# Side-chain preferences of a nanobody against an archaeal DUF1829 protein

## The starting interface

The starting design was a 119-residue nanobody whose three CDR loops lay against a helical face and nearby strands of its target, an archaeal DUF1829 domain-containing protein. All structures and outcomes here were computed rather than measured, and real binding may differ.

Target sequence: MVSSLFLEDVIIWLDENEIRYTPNAKFTGKSGYDHLFDFVIPKSKRQPERILQAINRPSRDEAQAAAFAWFDTRDVRPPNSRAYAILNDSERDVPPTVIDALQSYDVRSIPWSKREAVVEELTMQDLDCINTFG

Starting nanobody: QVQLQESGGGLVQSGGSLRLSCAASRNIGIPFLMGWYRQAPGNQRELVASILIDGPEEYVDSVKGRFTISRDIAENTVYLQMNSLNPEDTAVYYCKGMARRRRSLESYWGKGTQVTVSS

Predicted starting complex, target first:
């Protein structure tokens, strides 16, 4: 078994942005089998539970595996839980078949190169409380 | 320990039907992709049908309209309904499953079940 350097990159990025998460979260799917998710960001006032999987070498098979994990899990999670796949596009563009496979099962694709666009969405903290002092 | 176990093969007359089953052991998890392959003597193993999650399905052209793949995810089992069989369908049929274990993808093969279609 080989640890992905990409998973470590995602961890560093989440930590640097002060995004709170539970790593290696295990949920029992509706099938009765456990699925491992790389990161779970808990529900906050403004944001639902967000469940993330990191895919170092995006391929149709990897996307389908991630889609299945969500397919089997989504009906046993709180309503409005969202699923994301962070896709390593550092060496090559993500094939459209990967994006299509994930989208078919309501898993949002986040290319690594575009990760900054989702930082606020992944933050637990209520920014209005910080800014208002009232 | 057996990871995939096929059943349902046998001898059938041309025009007949068979239903194959393949049970996946729970210790390999639940494959996200399951399928059936076949190998006739002197030939390479070829894809017959596959199913992603609970659909969609894919079929080789020679079996379209005659064979139906389906699965029961809760029972971790895949099926192949084989209708209008002809002698060219004679082969050993193998179950294949692909699953994610920890962070890697693994493929598993069954030992095969013989299907023989007589004239």

Residues were numbered sequentially along each chain, without an antibody numbering scheme. In CDR1, Ile30 and Phe32 flanked target Phe68, which CDR2 also reached through Ile53. CDR3 covered target Asp61 and Glu62, and its Arg100 and Arg103 reached strand residues Gln53 and Asp38 of the target. Each trial altered the nanobody and was compared with the template, the best design so far.

## The loops around target Phe68

Trial 1 combined Ile30→Lys, Ile53→Phe and Leu105→Ile. Ile30 had touched target Tyr33 and Phe68, Ile53 target Phe68, Phe71 and Tyr105, and Leu105 target Asp61 and Glu62. Predicted affinity fell sharply. The nanobody shifted: Lys30 made a backbone hydrogen bond to target Tyr33, Phe53 met target Ser31 and Phe68, and Ile105 moved to target Ala65. No single substitution could be blamed.

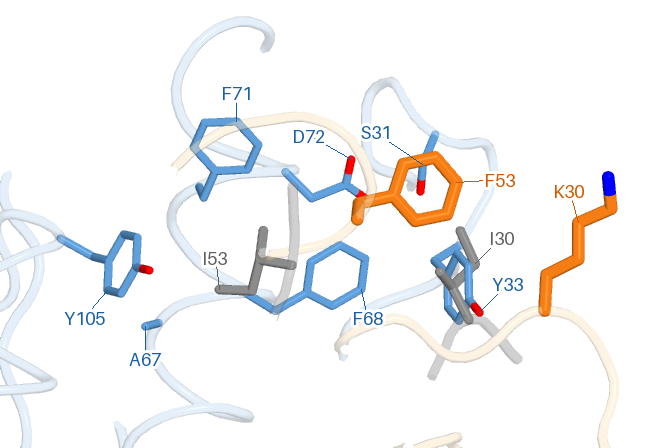
Ile53→Phe and Ile30→Lys near target Tyr33, Phe68 and Phe71, with old side chains gray, new ones orange and target residues blue. The close-ups each come from a single predicted structure, whose polar contacts are dashed; the text goes by what most predictions agree on, which may be fewer bonds.

Trial 2 tested Ile30→Tyr alone, at the contact with target Tyr33 and Phe68. It was predicted to be harmful. Tyrosine kept both partners and added target Ser31, but binder Phe32 lost target Asp61, suggesting that the bulkier ring disturbed its neighbours.

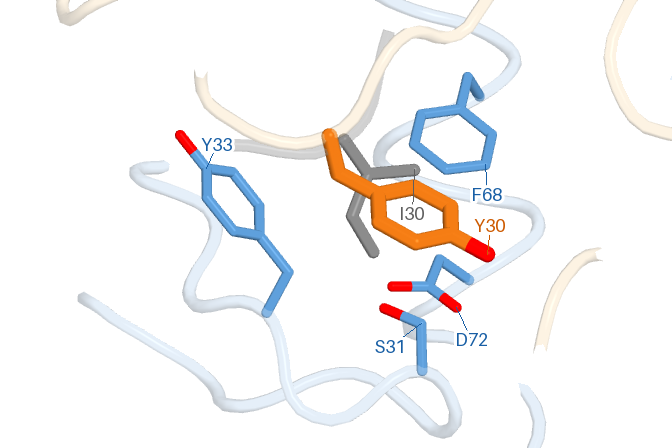
Ile30→Tyr beside target Ser31, Tyr33 and Phe68.

Trial 3 isolated Ile53→Phe, in CDR2 against target Phe68, Phe71 and Tyr105. Predicted affinity increased, and this design became the template. The ring retained those partners and reached target Gln64 and Ala67, probably filling the aromatic patch more completely. Framework Asn76 gained a hydrogen bond to target Tyr33, while binder Gly55 lost its backbone bond to target Tyr105.

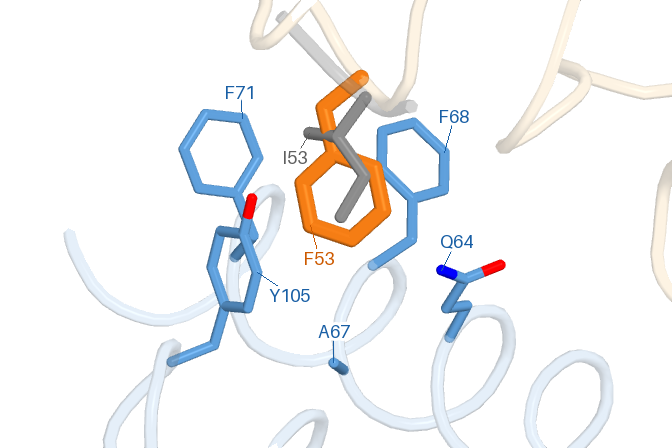
Ile53→Phe among target Gln64, Ala67, Phe68, Phe71 and Tyr105.

In trial 4, Pro31→Ile replaced a CDR1 residue that only grazed target Phe68. The substitution was predicted to be very harmful. Isoleucine found no lasting partner, the nanobody moved, and binder Phe53 lost target Ala67 and Phe71. Proline restricts the backbone and may have held the loop in shape.

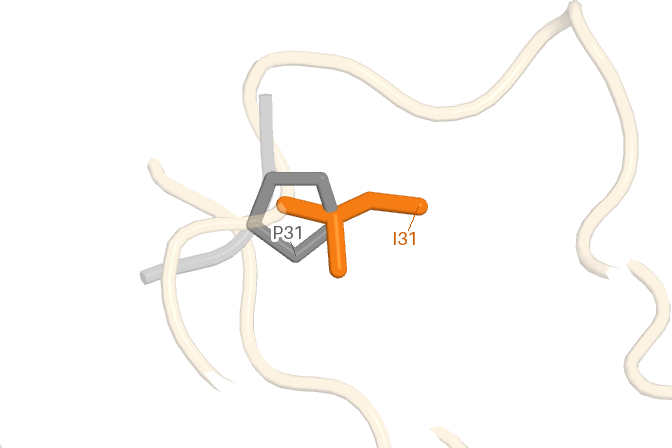
Pro31→Ile, with no target residue close enough to be drawn.

Trial 5 introduced Leu52→Arg where CDR2 rested against target Gln64. A large decrease in predicted affinity followed. Arginine kept that contact and formed a salt bridge with target Asp61, but it also approached target Arg60, and repulsion may have outweighed the new pairing.

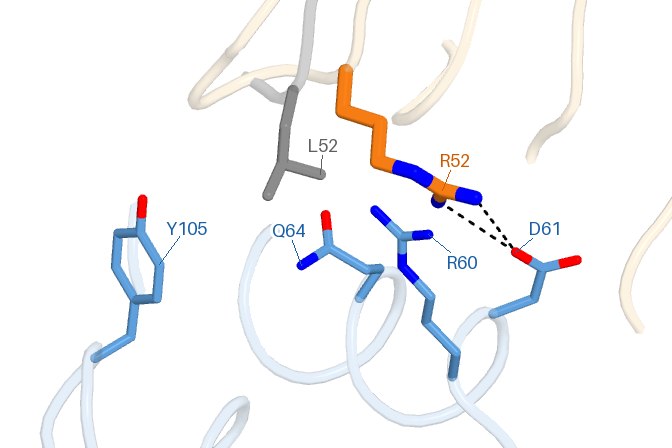
Leu52→Arg near target Arg60, Asp61 and Gln64.

Trial 6 made Phe53→Arg, replacing the ring seated among target Ala67, Phe68, Phe71 and Tyr105. Predicted affinity dropped steeply, and the complex could not be modelled reliably. A charged group was probably poorly suited to this largely nonpolar patch.

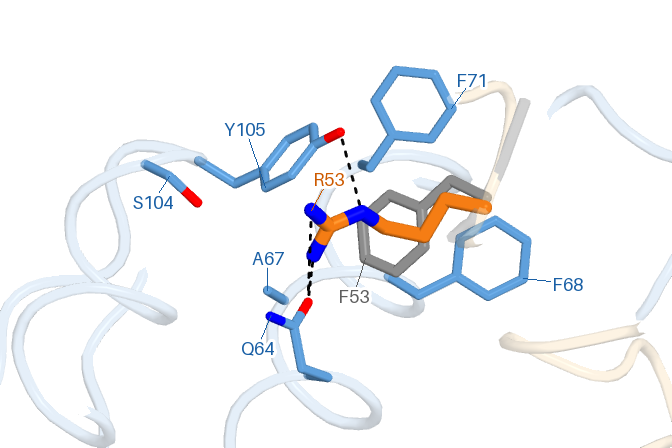
Phe53→Arg with target Ala67, Phe68, Phe71 and Tyr105.

## The helix from target Asp61 to Phe68 and its borders

In trial 7, Phe32→Leu altered the CDR1 side chain spanning target Asp61, Gln64, Ala65 and Phe68. This was predicted to be strongly harmful, and left the binding orientation uncertain. Hydrophobicity alone seemed insufficient; a broad, flat ring may have been needed to cover successive helical turns.

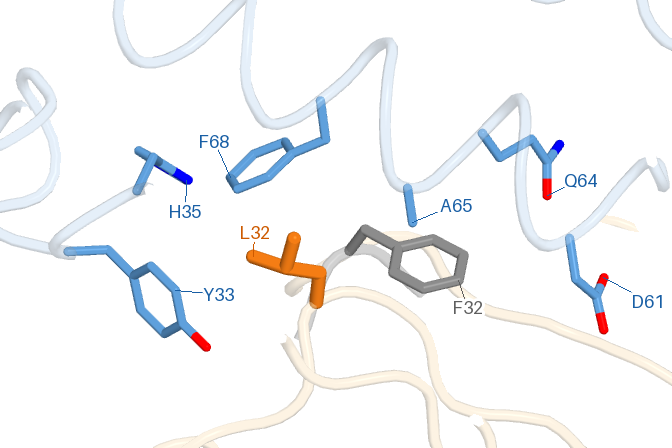
Phe32→Leu with target Asp61, Gln64, Ala65 and Phe68.

Trial 8 combined Pro31→Met, Phe32→Gln and Leu105→Arg, at the edge of target Phe68, along the helix and over target Asp61 and Glu62, respectively. Predicted affinity decreased greatly, and no dependable placement emerged. This was consistent with the single substitutions at positions 31 and 32, but left the effect of Arg105 unknown.

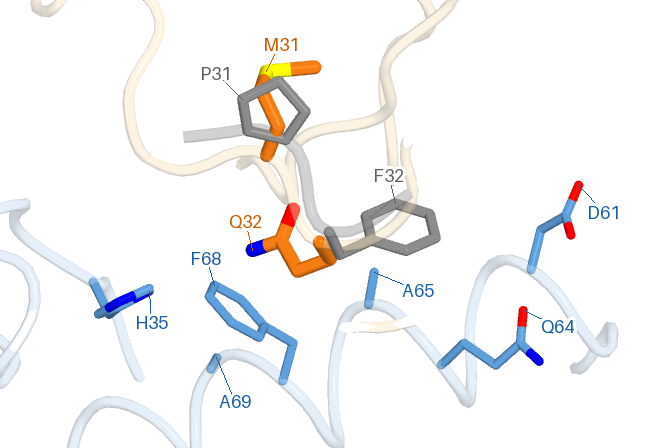
Phe32→Gln and Pro31→Met with target Asp61, Gln64, Ala65 and Phe68.

Trial 9 shortened a CDR3 side chain with Arg100→Val. The arginine had hydrogen-bonded to target Gln53 and lain against target Ala65 and Ala66. The change was predicted to do considerable harm. Valine merely brushed target Tyr33, which binder Arg26 and Asn76 no longer touched. It presumably lacked both the reach and the polar tip to link helix and strand.

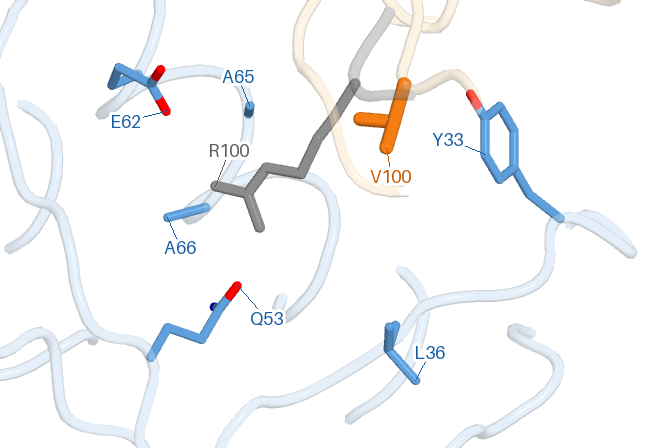
Arg100→Val near target Tyr33, Gln53, Ala65 and Ala66.

Trial 10 removed a CDR2 charge with Glu58→Gln. The glutamate, initially paired with target Arg60, made only marginal contact in this template. The substitution was predicted to be harmless, with no clear gain, and was not retained. Glutamine had no persistent partner, so this peripheral position probably contributed little.

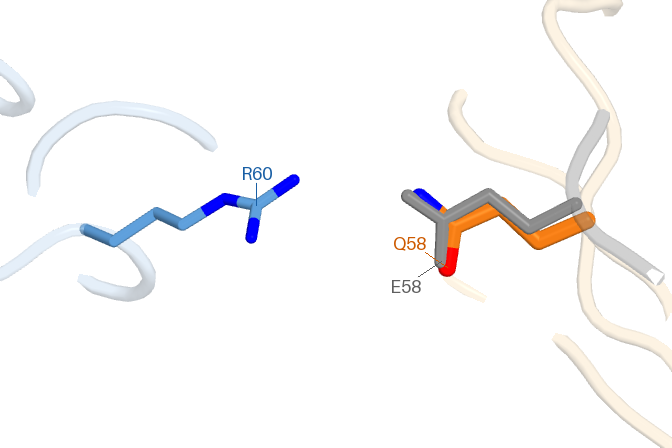
Glu58→Gln beside target Arg60.

## The aromatic patch and target Tyr33

Trial 11 brought together Arg26→Val, Leu52→Gln and Phe53→Trp, whose original residues touched target Tyr33, Gln64 and the aromatic patch, respectively. Predicted affinity decreased. Gln52 and Trp53 kept their predecessors' partners, but Val26 disengaged, and binder Ile30 and Asn76 also lost target Tyr33. Those losses may have mattered, although the substitutions could not be separated.

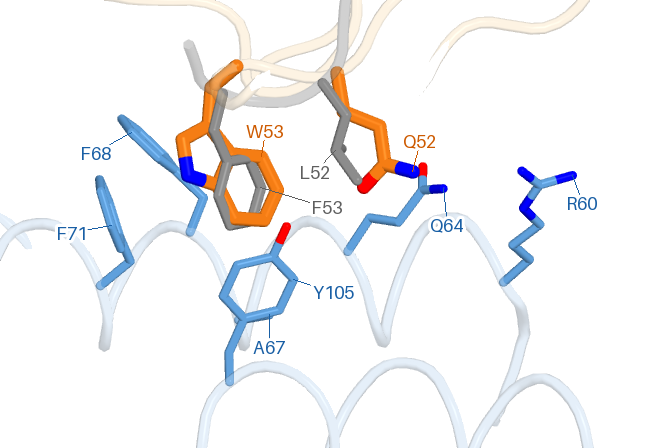
Phe53→Trp and Leu52→Gln near target Gln64, Phe68, Phe71 and Tyr105.

Trial 12 added a hydroxyl, through Phe53→Tyr, to the ring within the aromatic patch. The predicted loss of affinity was large. Tyrosine retained target Phe68 and Phe71 but lost Gln64, Ala67 and Tyr105. The polar tip may have kept the ring from seating as phenylalanine had.

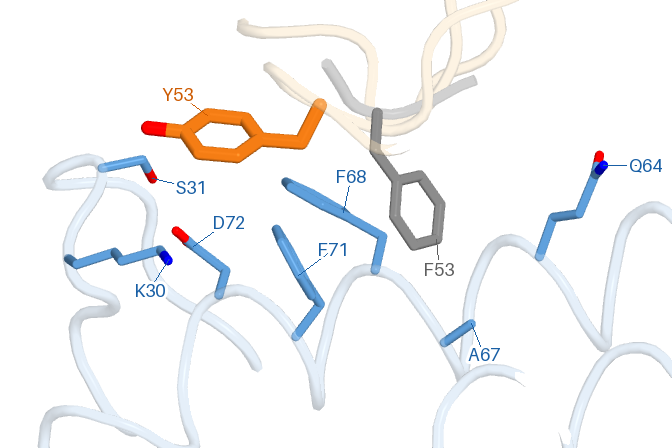
Phe53→Tyr with target Gln64, Ala67, Phe68 and Phe71.

Trial 13 returned to Ile30→Tyr, against target Tyr33 and Phe68, now on the Phe53 template. It was again predicted to be harmful. Tyrosine added target Ser31, while binder Arg26 and Asn76 lost target Tyr33, supporting the inference that this site had little room for a ring.

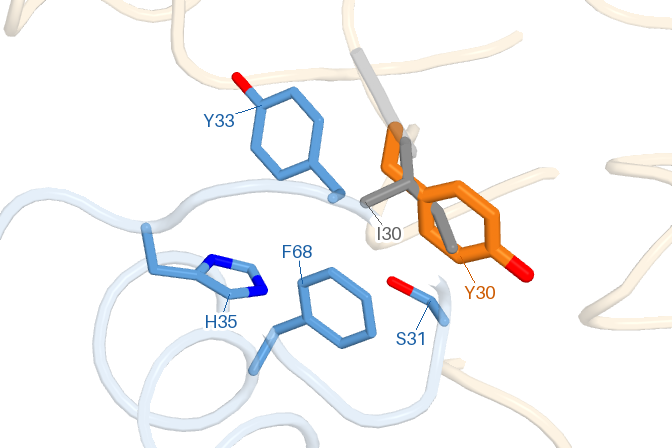
Ile30→Tyr near target Ser31, Tyr33, His35 and Phe68.

## The acidic site and the CDR2 edge

In trial 14, Leu105→Met changed the CDR3 residue covering target Asp61 and Glu62. Affinity was predicted to decrease. Methionine touched the same residues, so the contacts did not explain the difference.

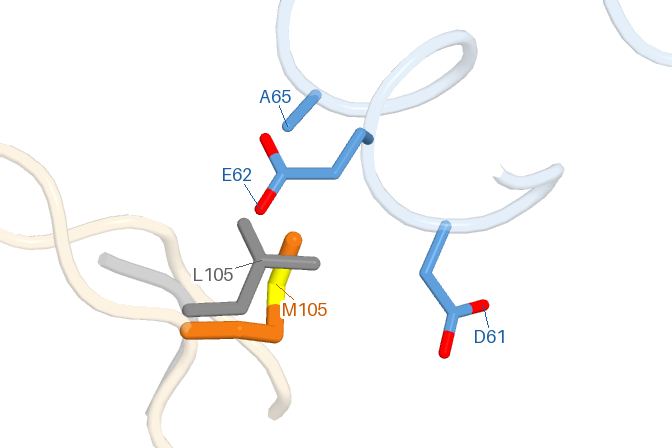
Leu105→Met beside target Asp61, Glu62 and Ala65.

Trial 15 combined Arg26→Lys, Leu52→Ala and Asp54→Leu. Arg26 had touched target Tyr33, Leu52 target Gln64, and Asp54 just the fringe of target Phe71. Together they were predicted to be very harmful. Lys26 disengaged and Ala52 scarcely reached its partner. Leu54 met target Ala67, Phe68 and Tyr105 while binder Phe53 lost Ala67 and Tyr105, possibly through competition for the same surface, though no substitution was isolated.

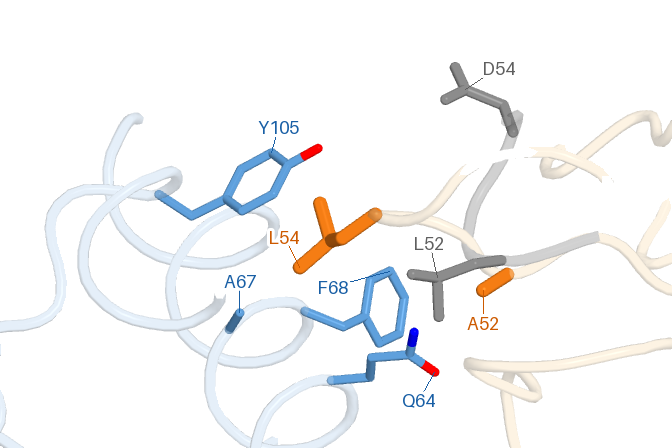
Asp54→Leu and Leu52→Ala near target Gln64, Ala67, Phe68 and Tyr105, with the old binder overlaid on the new pose.

Trial 16 made Ile30→Val, Pro56→Lys and Met98→Lys. Ile30 had contacted target Tyr33 and Phe68, Pro56 had skimmed target Tyr105, and Met98 had rested against target Asp61. The set was predicted to be helpful and became the template, retaining Phe53. Val30 kept both partners, Lys98 added a salt bridge with target Asp61, and Lys56 and Asp54 hydrogen-bonded to target Tyr105. Binder Arg26 and Asn76 lost target Tyr33, which instead gained a backbone hydrogen bond with Arg100. The new polar pairings plausibly helped, but credit belonged to the set.

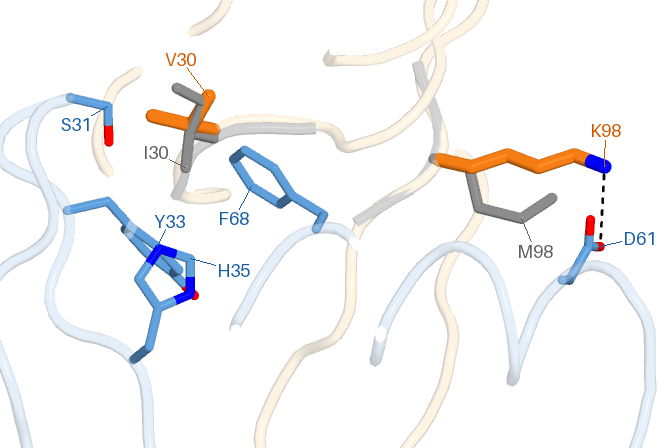
Ile30→Val and Met98→Lys near target Tyr33, Asp61 and Phe68.

Trial 17 lengthened a CDR2 side chain with Asp54→Glu, where aspartate now touched target Phe71 and hydrogen-bonded to target Tyr105. Predicted affinity declined. Glutamate preserved these interactions, leaving the cause unclear, although a longer chain generally costs more to immobilize.

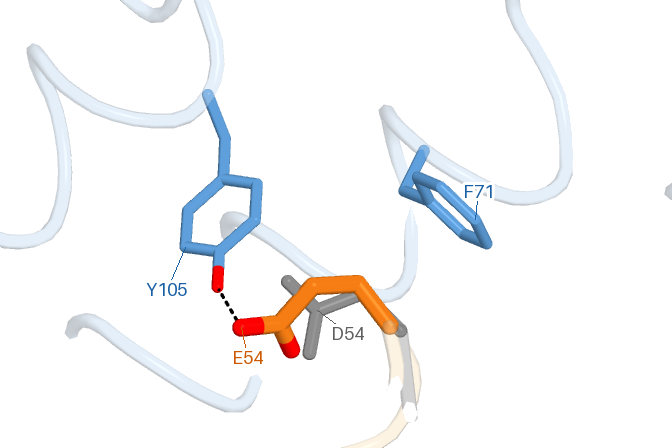
Asp54→Glu beside target Phe71 and Tyr105.

Trial 18 tested Leu52→Val at the contact with target Gln64. This was predicted to be harmful. Valine only brushed target Gln64 and Tyr105, and was probably too short to fill the space leucine had occupied.

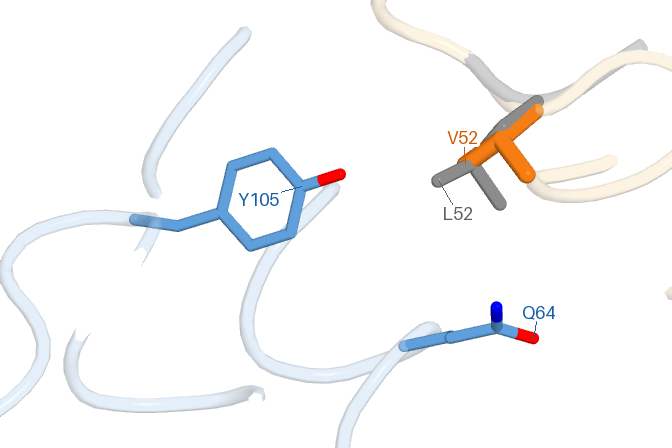
Leu52→Val near target Gln64 and Tyr105.

## What the predictions favored

The best design came from trial 16 and carried Ile30→Val, Ile53→Phe, Pro56→Lys and Met98→Lys. Its interface was modelled with confidence, and its predicted affinity was far above that of the starting design.

Final nanobody: QVQLQESGGGLVQSGGSLRLSCAASRNIGVPFLMGWYRQAPGNQRELVASILFDGKEEYVDSVKGRFTISRDIAENTVYLQMNSLNPEDTAVYYCKGKARRRRSLESYWGKGTQVTVSS

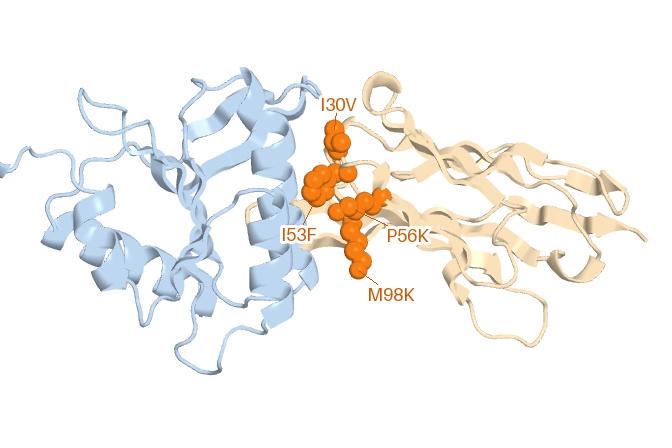
The final complex, with the target pale blue, the binder pale orange and side chains that differ from the start as orange spheres.

The predictions favored phenylalanines at binder positions 32 and 53, one along the helix and the other in the patch around target Phe68, Phe71 and Tyr105. Around them, they favored a compact aliphatic residue at 30, proline at 31, and leucines at 52 and 105. Polar contacts completed the interface: binder Arg100 reached target Gln53 and Glu62, and Asp54 bonded to target Tyr105. Lysines at 56 and 98, facing target Tyr105 and Asp61, were supported only as a set with Val30, and the salt bridge from binder Arg103 to target Asp38 went untested.

The substitutions to avoid, by these predictions, were a charged or hydroxyl-bearing residue at 53, loss of the ring at 32 or the proline at 31, tyrosine at 30, arginine or a shorter chain at 52, and a short nonpolar residue at 100. Even glutamate at 54 and methionine at 105, which kept their contacts, lowered predicted affinity.